Biochemist: Which surface of the target does this binder cover?

Structural biologist: A patch of helices and an adjoining loop on the ATP synthase gamma chain from Planctomycetota, where hydrophobic side chains lie beside several lysines. The structures and effects on binding are computed, so treat them as plausible estimates and not as measurements.

Biochemist: The target sequence is: MGAILSVRAIKRKVRSVTNIKKITRAMQMVSAAKLKKVQVRLMELRPYSDKIREFLQGLASQVKDLHYPLFQPREQVKKIAIVTVMADKGLCGSYNSNMMRFAQKFIDEQKKPYEAVAIGKKSVEWFRKQDVKLRAEYQQLPTEIPFSQIKAMTKQLVEMFLSGEVDEVHLLFTRYVNAMTFKPGSVKFLPIEPEKAEKKLAHEYEFEPEPALILDKLIPRYVEVSFHRLLLESMSSEHAARMNAMRNATDSATDLISTLTLQYNNARQAGITRELLDIVGGAEALKG

The starting minibinder, our 86-residue incumbent, is: MDEKRLAELKAQLKKYVKLFKILFKAFFEKGVFNPEDDDPEDILEFFFEALKELGEFNDFTKEEFKEAAQEVLEKVFDNEFDDLED

The predicted pose of the binder on its target:
């Protein structure tokens, strides 16, 4: 039997759910603010990253043999690095679990020994639960990641590749398709694969100093910015997912308040009716 | 954190113990809390951020809040959820 709530109990429940709604709305606002910060940073990086990419495309089309070490694929890929990006916290819908499933499938499909690099507390915990030794871990990254941290992280990945410790570096991150759609994916981060460019550049570059010297100055910045953008995209997905989860909780609380308010009004009217009947019954007894 | 400051924080926190119990139950029942991926500390930290957004606990750090709240968490999980029916 479902209990019929008293007027007093319904009133207390309405107050409780109203307080919950207030909290979930505040949680939604916190996540929305963090999403905005990340997206502003992405927009600031885009012009710079686009110009560096365009310049590298131009160089690749004008220079037949680019012998820069970060461009050179290995003849045989014996070991890879797998960098997996998850959140530091939960309550972001299926953001973390979707990446866990994607990463497991990716690892199984590679069928190669690998070094694990975990970004985010949930990523660290996921690998540790599977008894996978972490080559590196990064957690509790601020929403606005200092450039020095980006530089340190990319330096470590570059050194793993250049030293021959790994033959490829793969980044697993969650693409931000839109505010409601997030898709885990992977990118071969190293070696760098320059995009094919059309040969019809408006202006041929004169290379003074030699192309290798130009690449020494540009490639580290390209790697740093590319890594930074991918990490920020995953963070956008995280905060949007968390914002969506809190919005749904707020909407559910609103619906429940409406239902309970109707129940309160019905119970209050039933109480008034009973009081009137008691008064009439008592008056009849006195006349008797 | 000294005893006076801890006692002050615990006194303020008592006002939100019932609300936190209800929020945690609601998040679990509605699937907001995923027991395979989330832990109660995630809810507590997010609850603290939300309270600060609403103007509460501005004098305290996250670490101080978590220290004082450990007793509250133990009470929530050890003492059954009878209070949550309110």
């Amino acid at each position: 039997m479902g209990a019929i709530l008293s007027v007093r109990a319904i009133k207390r429940k309405v107050r409780s759910v109203t307080n919950i709604k207030k909290i979930t709305r505040a949680m939604q606002m916190v996540s929305a603010a963090k999403l905005k910060k990340v997206q502003v940073r992405l927009m600031e990086l885009r012009p710079y990253s686009d110009k560096i990419r365009e310049f590298l495309q131009g160089l690749a089309s004008q220079v037949k043999d680019l012998h820069y070490p970060l461009f050179q694929p290995r003849e045989q890929v014996k070991k890879i690095a797998i960098v997996t990006v998850m959140a530091d916290k939960g309550l972001c819908g299926s953001y973390n679990s979707n990446m866990m499933r994607f990463a497991q499938k990716f690892i199984d499909e590679q069928k190669k020994p690998y070094e694990a690099v975990a970004i985010g507390k949930k990523s660290v915990e996921w690998f540790r639960k599977q008894d996978v030794k972490l080559r590196a871990e990064y957690q509790q990254l601020p929403t606005e990641i200092p450039f020095s941290q980006i530089k340190a992280m990319t330096k470590q990945l570059v050194e793993m590749f250049l030293s021959g410790e790994v033959d490829e570096v793969h980044l697993l991150f969650t693409r931000y398709v839109n505010a409601m759609t997030f898709k885990p994916g992977s990118v071969k981060f190293l070696p760098i694969e320059p995009e094919k460019a059309e040969k019809k550049l408006a202006h041929e570059y004169e290379f003074e100093p030699e192309p290798a010297l130009i690449l020494d100055k540009l490639i580290p910045r390209y790697v740093e910015v590319s890594f930074h953008r991918l990490l920020l995209e995953s963070m956008s997905s995280e905060h949007a997912a968390r914002m969506n989860a809190m919005r749904n909780a707020t909407d559910s609380a609103t619906d429940l308040i409406s239902t309970l308010t109707l129940q309160y009004n019905n119970a209050r009217q039933a109480g008034i009716t009973r009081e009137l009947l008691d008064i009439v019954g008592g008056a009849e007894a006195l006349k008797g | 954190m000294d005893e006076k400051r801890l006692a002050e924080l615990k006194a303020q926190l008592k006002k939100y113990v019932k609300l936190f119990k209800i929020l945690f139950k609601a998040f679990f029942e509605k699937g907001v809390f995923n027991p395979e991926d989330d832990d109660p500390e995630d809810i507590l930290e997010f609850f603290f951020e939300a309270l600060k957004e609403l103007g509460e606990f501005n004098d305290f750090t996250k670490e101080e809040f978590k220290e004082a709240a450990q007793e509250v968490l133990e009470k929530v999980f050890d003492n059954e959820f009878d209070d949550l029916e309110d």

What happens with F33K+D42E+F46V?

Structural biologist: Binder Phe33 grazes target Leu91. On the binder's second helix, Asp42 touches target Lys89, hydrogen-bonds to the Gly90 backbone and forms a salt bridge with Lys122. Binder Phe46 sits among target Met27, Val30, Leu91, Arg242 and Met246. The modelled interface deteriorates sharply. No reliable pose emerges, and the three effects cannot be separated.

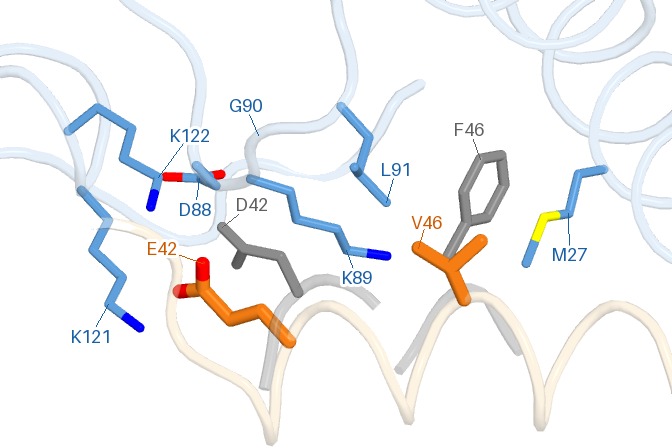
D42E and F46V overlaid on the incumbent's pose, with old side chains gray, new ones orange and target residues, including Leu91 and Lys122, blue. Throughout, dashed lines are the polar contacts of just the one model drawn; the description keeps to bonds found in a majority of the models.

Biochemist: And I22L+L54Q+D86E?

Structural biologist: Ile22, on the binder's first helix, touches target Ile20. Leu54, on its second, meets target Lys22 and Ala26, while binder Asp86 has no steady partner. This design is predicted to impair binding. Leu22 loses contact, Gln54 moves to target Asn19, and Glu86 stays uninvolved. Lost hydrophobic packing is a plausible cause.

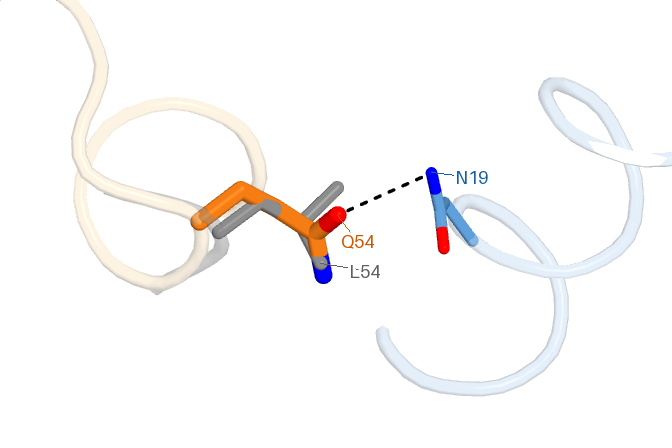
L54Q beside target Asn19, with the old binder overlaid on the new pose.

Biochemist: What about D42S alone?

Structural biologist: That replaces the aspartate engaging target Lys89, Gly90 and Lys122. The modelled interface deteriorates. Serine only brushes Gly90, and the pose shifts, costing the first helix contacts with target Asn19, Ile20 and Ile23. The carboxylate probably helps hold the binder in register.

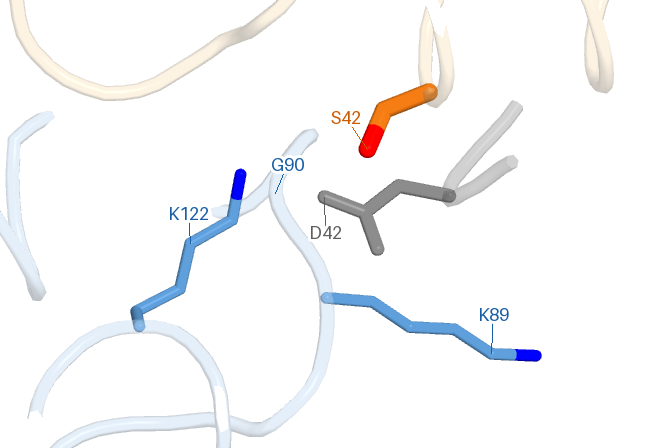
D42S near target Lys89, Gly90 and Lys122.

Biochemist: How does L54F fare?

Structural biologist: Exchanging the leucine against target Lys22 and Ala26 for an aromatic ring is predicted to impair binding. Phe54 lies against target Asn19 and Ile20 instead, while binder Phe27 loses target Met246 and binder Phe46 loses target Val30. The bulkier side chain seems to disturb packing elsewhere.

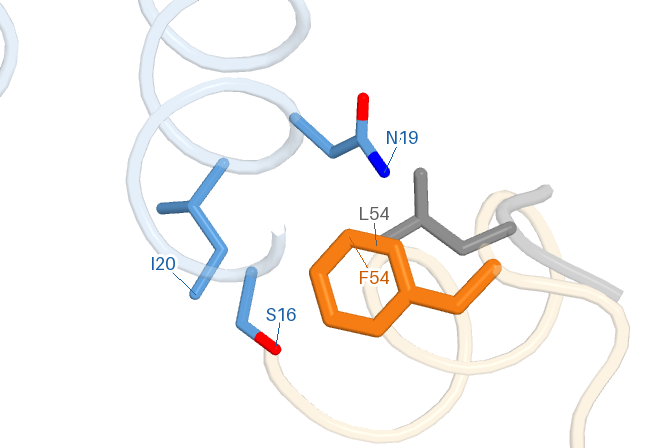
L54F near target Asn19 and Ile20, with the old binder overlaid on the new pose.

Biochemist: And F46V by itself?

Structural biologist: The original ring spans target Met27, Val30, Leu91, Arg242 and Met246. With valine, the modelled interface deteriorates. Of those partners, only Met27 and Leu91 remain. Valine is hydrophobic too, but probably too short to fill this site.

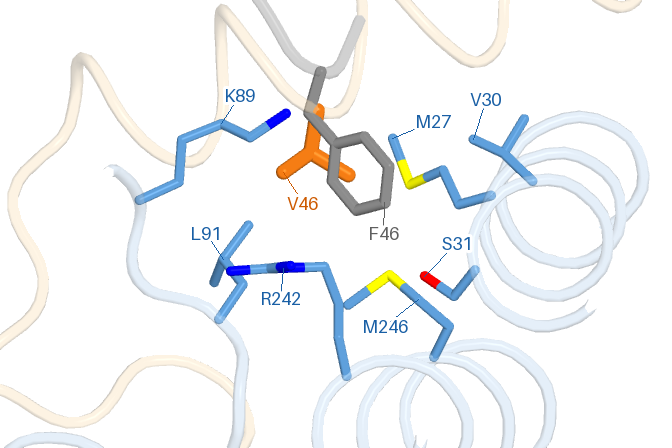
F46V among target Met27, Val30, Leu91, Arg242 and Met246.

Biochemist: What does D42I+A50E+L54Y do?

Structural biologist: Along the second helix, it replaces Asp42 at target Gly90 and Lys122, Ala50 against target Ala26 and Met27, and Leu54 against target Lys22 and Ala26. It is predicted to impair binding severely, leaving no dependable placement. The lost salt bridge or crowding around Ala26 could each contribute.

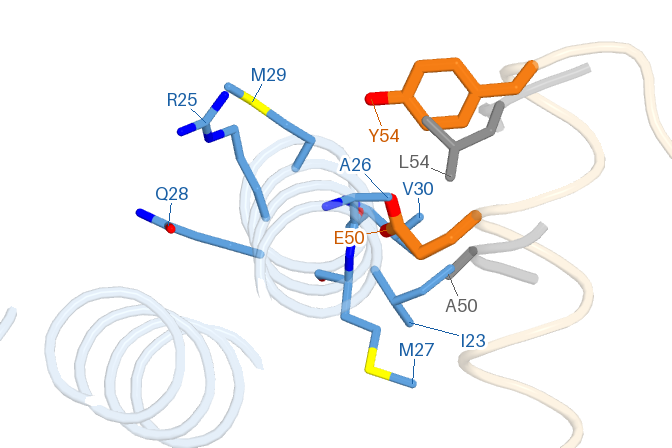
A50E and L54Y overlaid on the incumbent's pose near target Ala26 and Met27.

Biochemist: What about F27S?

Structural biologist: Phe27, on the binder's first helix, nestles against target Thr24, Met27, Leu91 and Met246. The modelled interface deteriorates greatly, and the binder's position becomes uncertain. The ring probably ties these separate stretches of the target together through hydrophobic packing, which a small polar serine cannot supply.

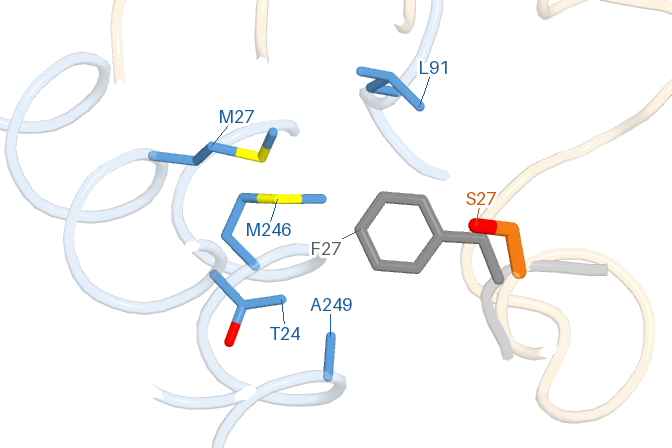
F27S among target Thr24, Met27, Leu91 and Met246.

Biochemist: And V32I+D38L+I43V?

Structural biologist: In the binder's loop, Val32 skims target Leu91, Met246 and Ala249. Binder Asp38 touches target Gly90 and hydrogen-bonds to the backbone of Leu91, which binder Ile43 also contacts. The combination is predicted to impair binding greatly. With no trustworthy pose, I can only suspect a disturbed fit around Leu91.

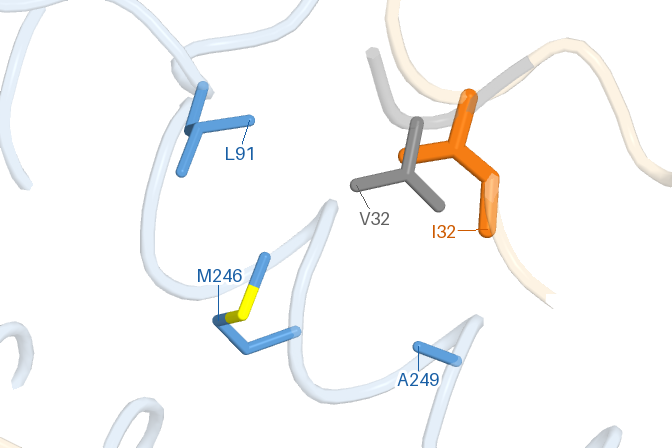
V32I overlaid on the incumbent's pose near target Leu91, Met246 and Ala249.

Biochemist: How about L19W+F27W+D39Y?

Structural biologist: Binder Leu19 rests on target Asn19, Ile20 and Ile23, and binder Phe27 fills the site by target Met27 and Leu91. Binder Asp39 pairs with target Lys122, near the like-charged Glu125. Here the modelled interface deteriorates badly, without a credible pose. The tryptophans may be too large, though a salt-bridging charge also disappears.

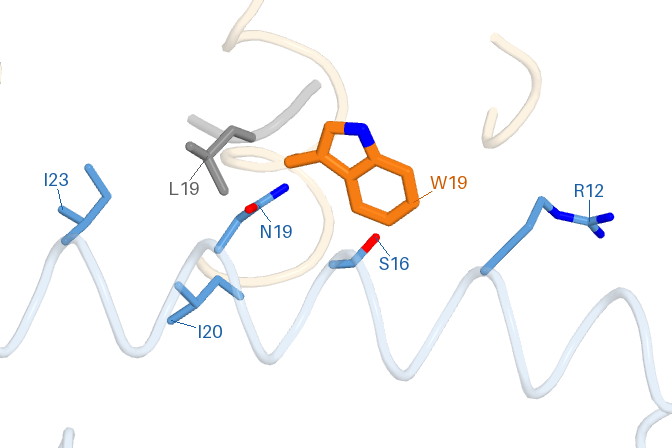
L19W overlaid on the incumbent's pose near target Asn19, Ile20 and Ile23.

Biochemist: What happens with D37L?

Structural biologist: Asp37, in the binder's loop, touches and hydrogen-bonds to target Ser97, and its backbone bonds to target Lys122. The modelled interface improves greatly, and this design becomes the incumbent. Leu37 keeps the Ser97 packing and the backbone bond while reaching target Met100. The backbone of binder Glu36 gains a bond to target Lys129, although binder Asp38 loosens from target Gly90 and Leu91. Hydrophobic contact with methionine plausibly outweighs the lost hydrogen bonds.

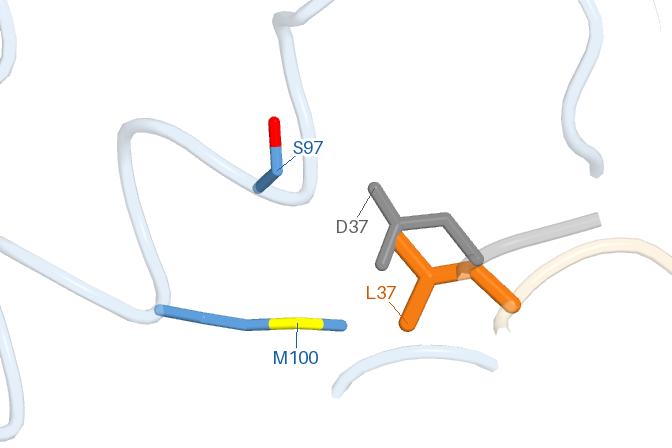
D37L beside target Ser97 and Met100.

Biochemist: With Leu37 carried forward, what does F46H do?

Structural biologist: It puts a polar ring where phenylalanine meets target Met27, Val30, Leu91, Arg242 and Met246. Predicted binding is essentially unchanged, so the incumbent stays. His46 gives up Val30 and Met246, but touches target Lys89 and hydrogen-bonds to Arg242 and the Gly90 backbone. Those bonds, unavailable to valine, may offset the lost packing.

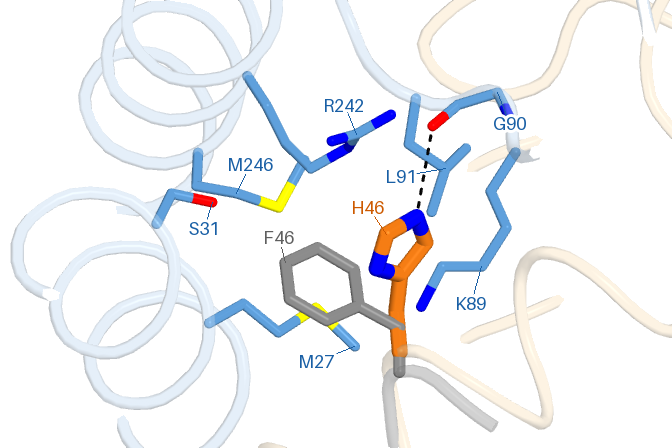
F46H among target Met27, Gly90, Leu91 and Arg242.

Biochemist: And L19E+E49S+E53I?

Structural biologist: Binder Leu19 now contacts target Asn19 and Ile23. Binder Glu49 and Glu53 both lean on target Val30, the former also pairing with target Lys34 and the latter touching Ala26. The modelled interface deteriorates steeply. Glu19 merely grazes target Ser16, and neither Ser49 nor Ile53 holds a contact. Losses on both helices probably add up.

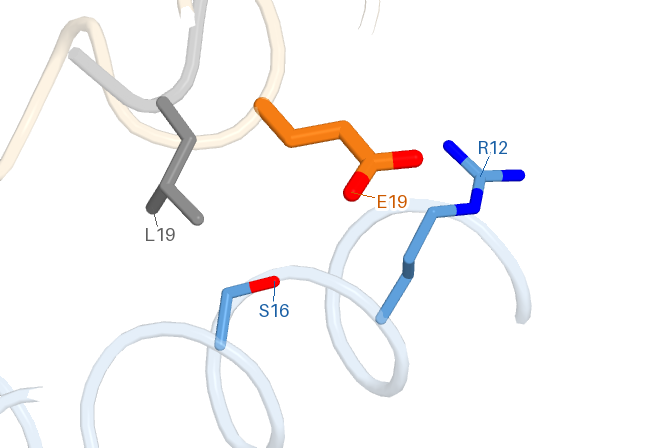
L19E near target Arg12 and Ser16, with the old binder overlaid on the new pose.

Biochemist: What about L19I+F46Y+A50D?

Structural biologist: These mutations alter Leu19 at target Asn19 and Ile23, Phe46 in the site by target Leu91 and Arg242, and Ala50 against target Ala26 and Met27. They are predicted to impair binding severely, and no pose is convincing. Burying a charge in alanine's place is one suspect, but it is not isolated.

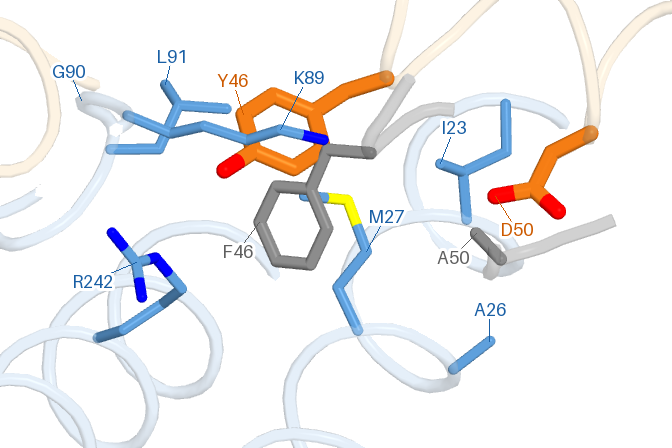
F46Y and A50D near target Ala26, Met27, Leu91 and Arg242.

Biochemist: How does E49M fare?

Structural biologist: It removes the glutamate that lies against target Val30 and pairs with Lys34. The modelled interface deteriorates sharply. The binder adopts a different pose, with Met49 on target Met27. Methionine cannot make the salt bridge, which suggests that this charge pair helps orient the helix.

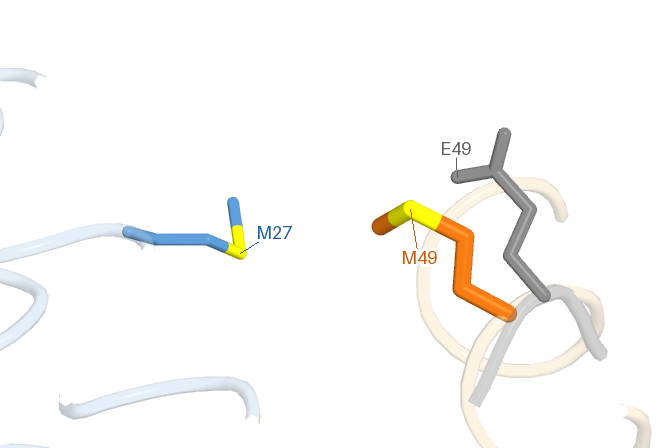
E49M beside target Met27, with the old binder overlaid on the new pose.

Biochemist: And L37F+D38G+A50G?

Structural biologist: Binder Leu37 covers target Ser97 and Met100, binder Asp38 lightly touches target Gly90, Leu91 and Lys122, and binder Ala50 faces target Ala26 and Met27. This design is predicted to impair binding greatly, and its placement is unresolved. The glycines may loosen the loop and helix, or phenylalanine may fit poorly.

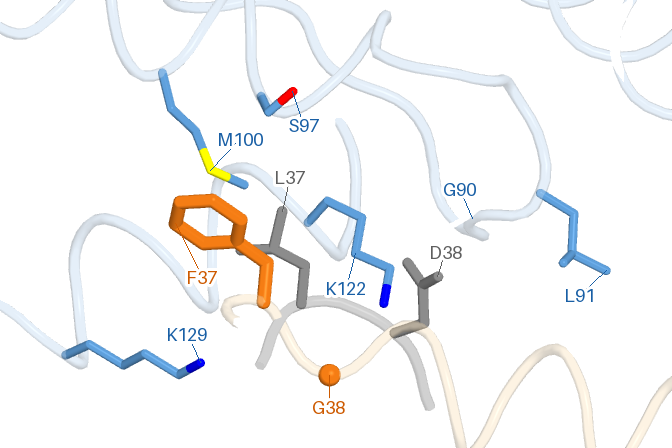
L37F and D38G near target Gly90, Ser97, Met100 and Lys122.

Biochemist: What does I22D+L23I+F46H do?

Structural biologist: Binder Ile22 rests on target Ile20, binder Leu23 only skims target Ile20, Ile23, Thr24 and Met27, and binder Phe46 sits by target Leu91 and Arg242. The modelled interface improves, making this the incumbent. Asp22 keeps the Ile20 contact and hydrogen-bonds to target Ser16. Binder Ile23 settles against target Ile20 and Ile23, and His46 again bonds to target Gly90 and Arg242. Since F46H alone is neutral, the first-helix mutations probably contribute, but neither can be credited separately.

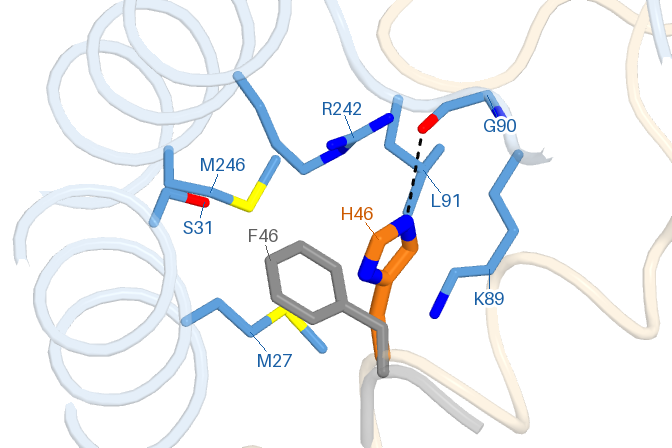
F46H near target Lys89, Gly90, Leu91 and Arg242.

Biochemist: From there, what about I43W+H46E+L54W?

Structural biologist: Binder Ile43 touches target Leu91, binder His46 bonds to target Gly90 and Arg242, and binder Leu54 meets target Lys22 and Ala26. The modelled interface deteriorates severely, with no reliable pose. Glutamate could in principle pair with arginine, but losing the ring and adding two bulky tryptophans may spoil the fit.

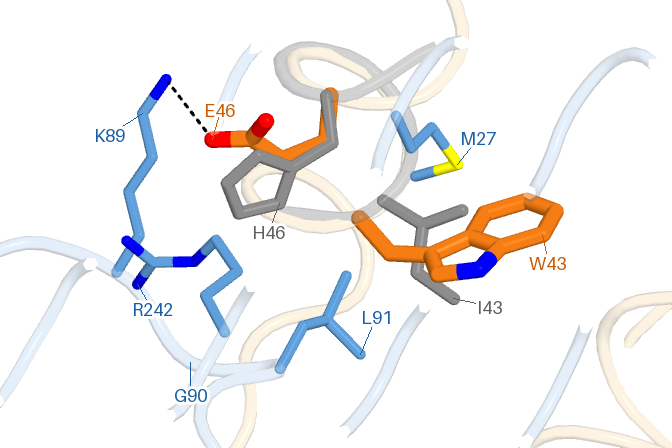
H46E and I43W near target Met27, Gly90, Leu91 and Arg242.

Biochemist: Which design comes out best overall?

Structural biologist: The one carrying I22D+L23I+D37L+F46H. Its interface is confidently modelled, and together the mutations are predicted to improve binding greatly over the start.

Its sequence is: MDEKRLAELKAQLKKYVKLFKDIFKAFFEKGVFNPELDDPEDILEHFFEALKELGEFNDFTKEEFKEAAQEVLEKVFDNEFDDLED

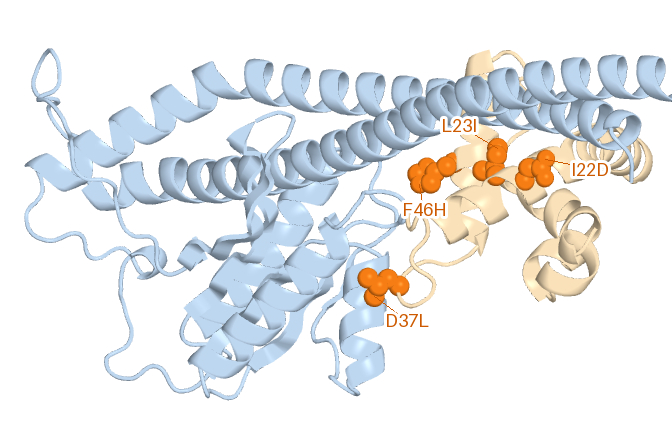
The final complex, with the target pale blue, the binder pale orange and side chains that differ from the start as orange spheres.

Biochemist: So what does this target want from a binder?

Structural biologist: The predictions favor a closely fitted hydrophobic center with polar anchors around it. On the binder, that means phenylalanine at 27 against target Met27 and Leu91, and phenylalanine or histidine at 46, reaching target Arg242. Leucine at 37, against target Met100, gives the clearest single gain. Binder Asp42 and Glu49 supply the negative charges for target Lys122 and Lys34, and leucine is preferred at 54. Binder Asp22 and Ile23 suit the surface around target Ile20, though the support comes only from their combination with His46.

The predictions argue against shrinking the rings at 27 or 46, removing the charge at 42 or 49, or putting phenylalanine at 54. Keeping binder Leu19, Ile43 and the small Ala50 also looks prudent, with less certainty, since they change only alongside other mutations.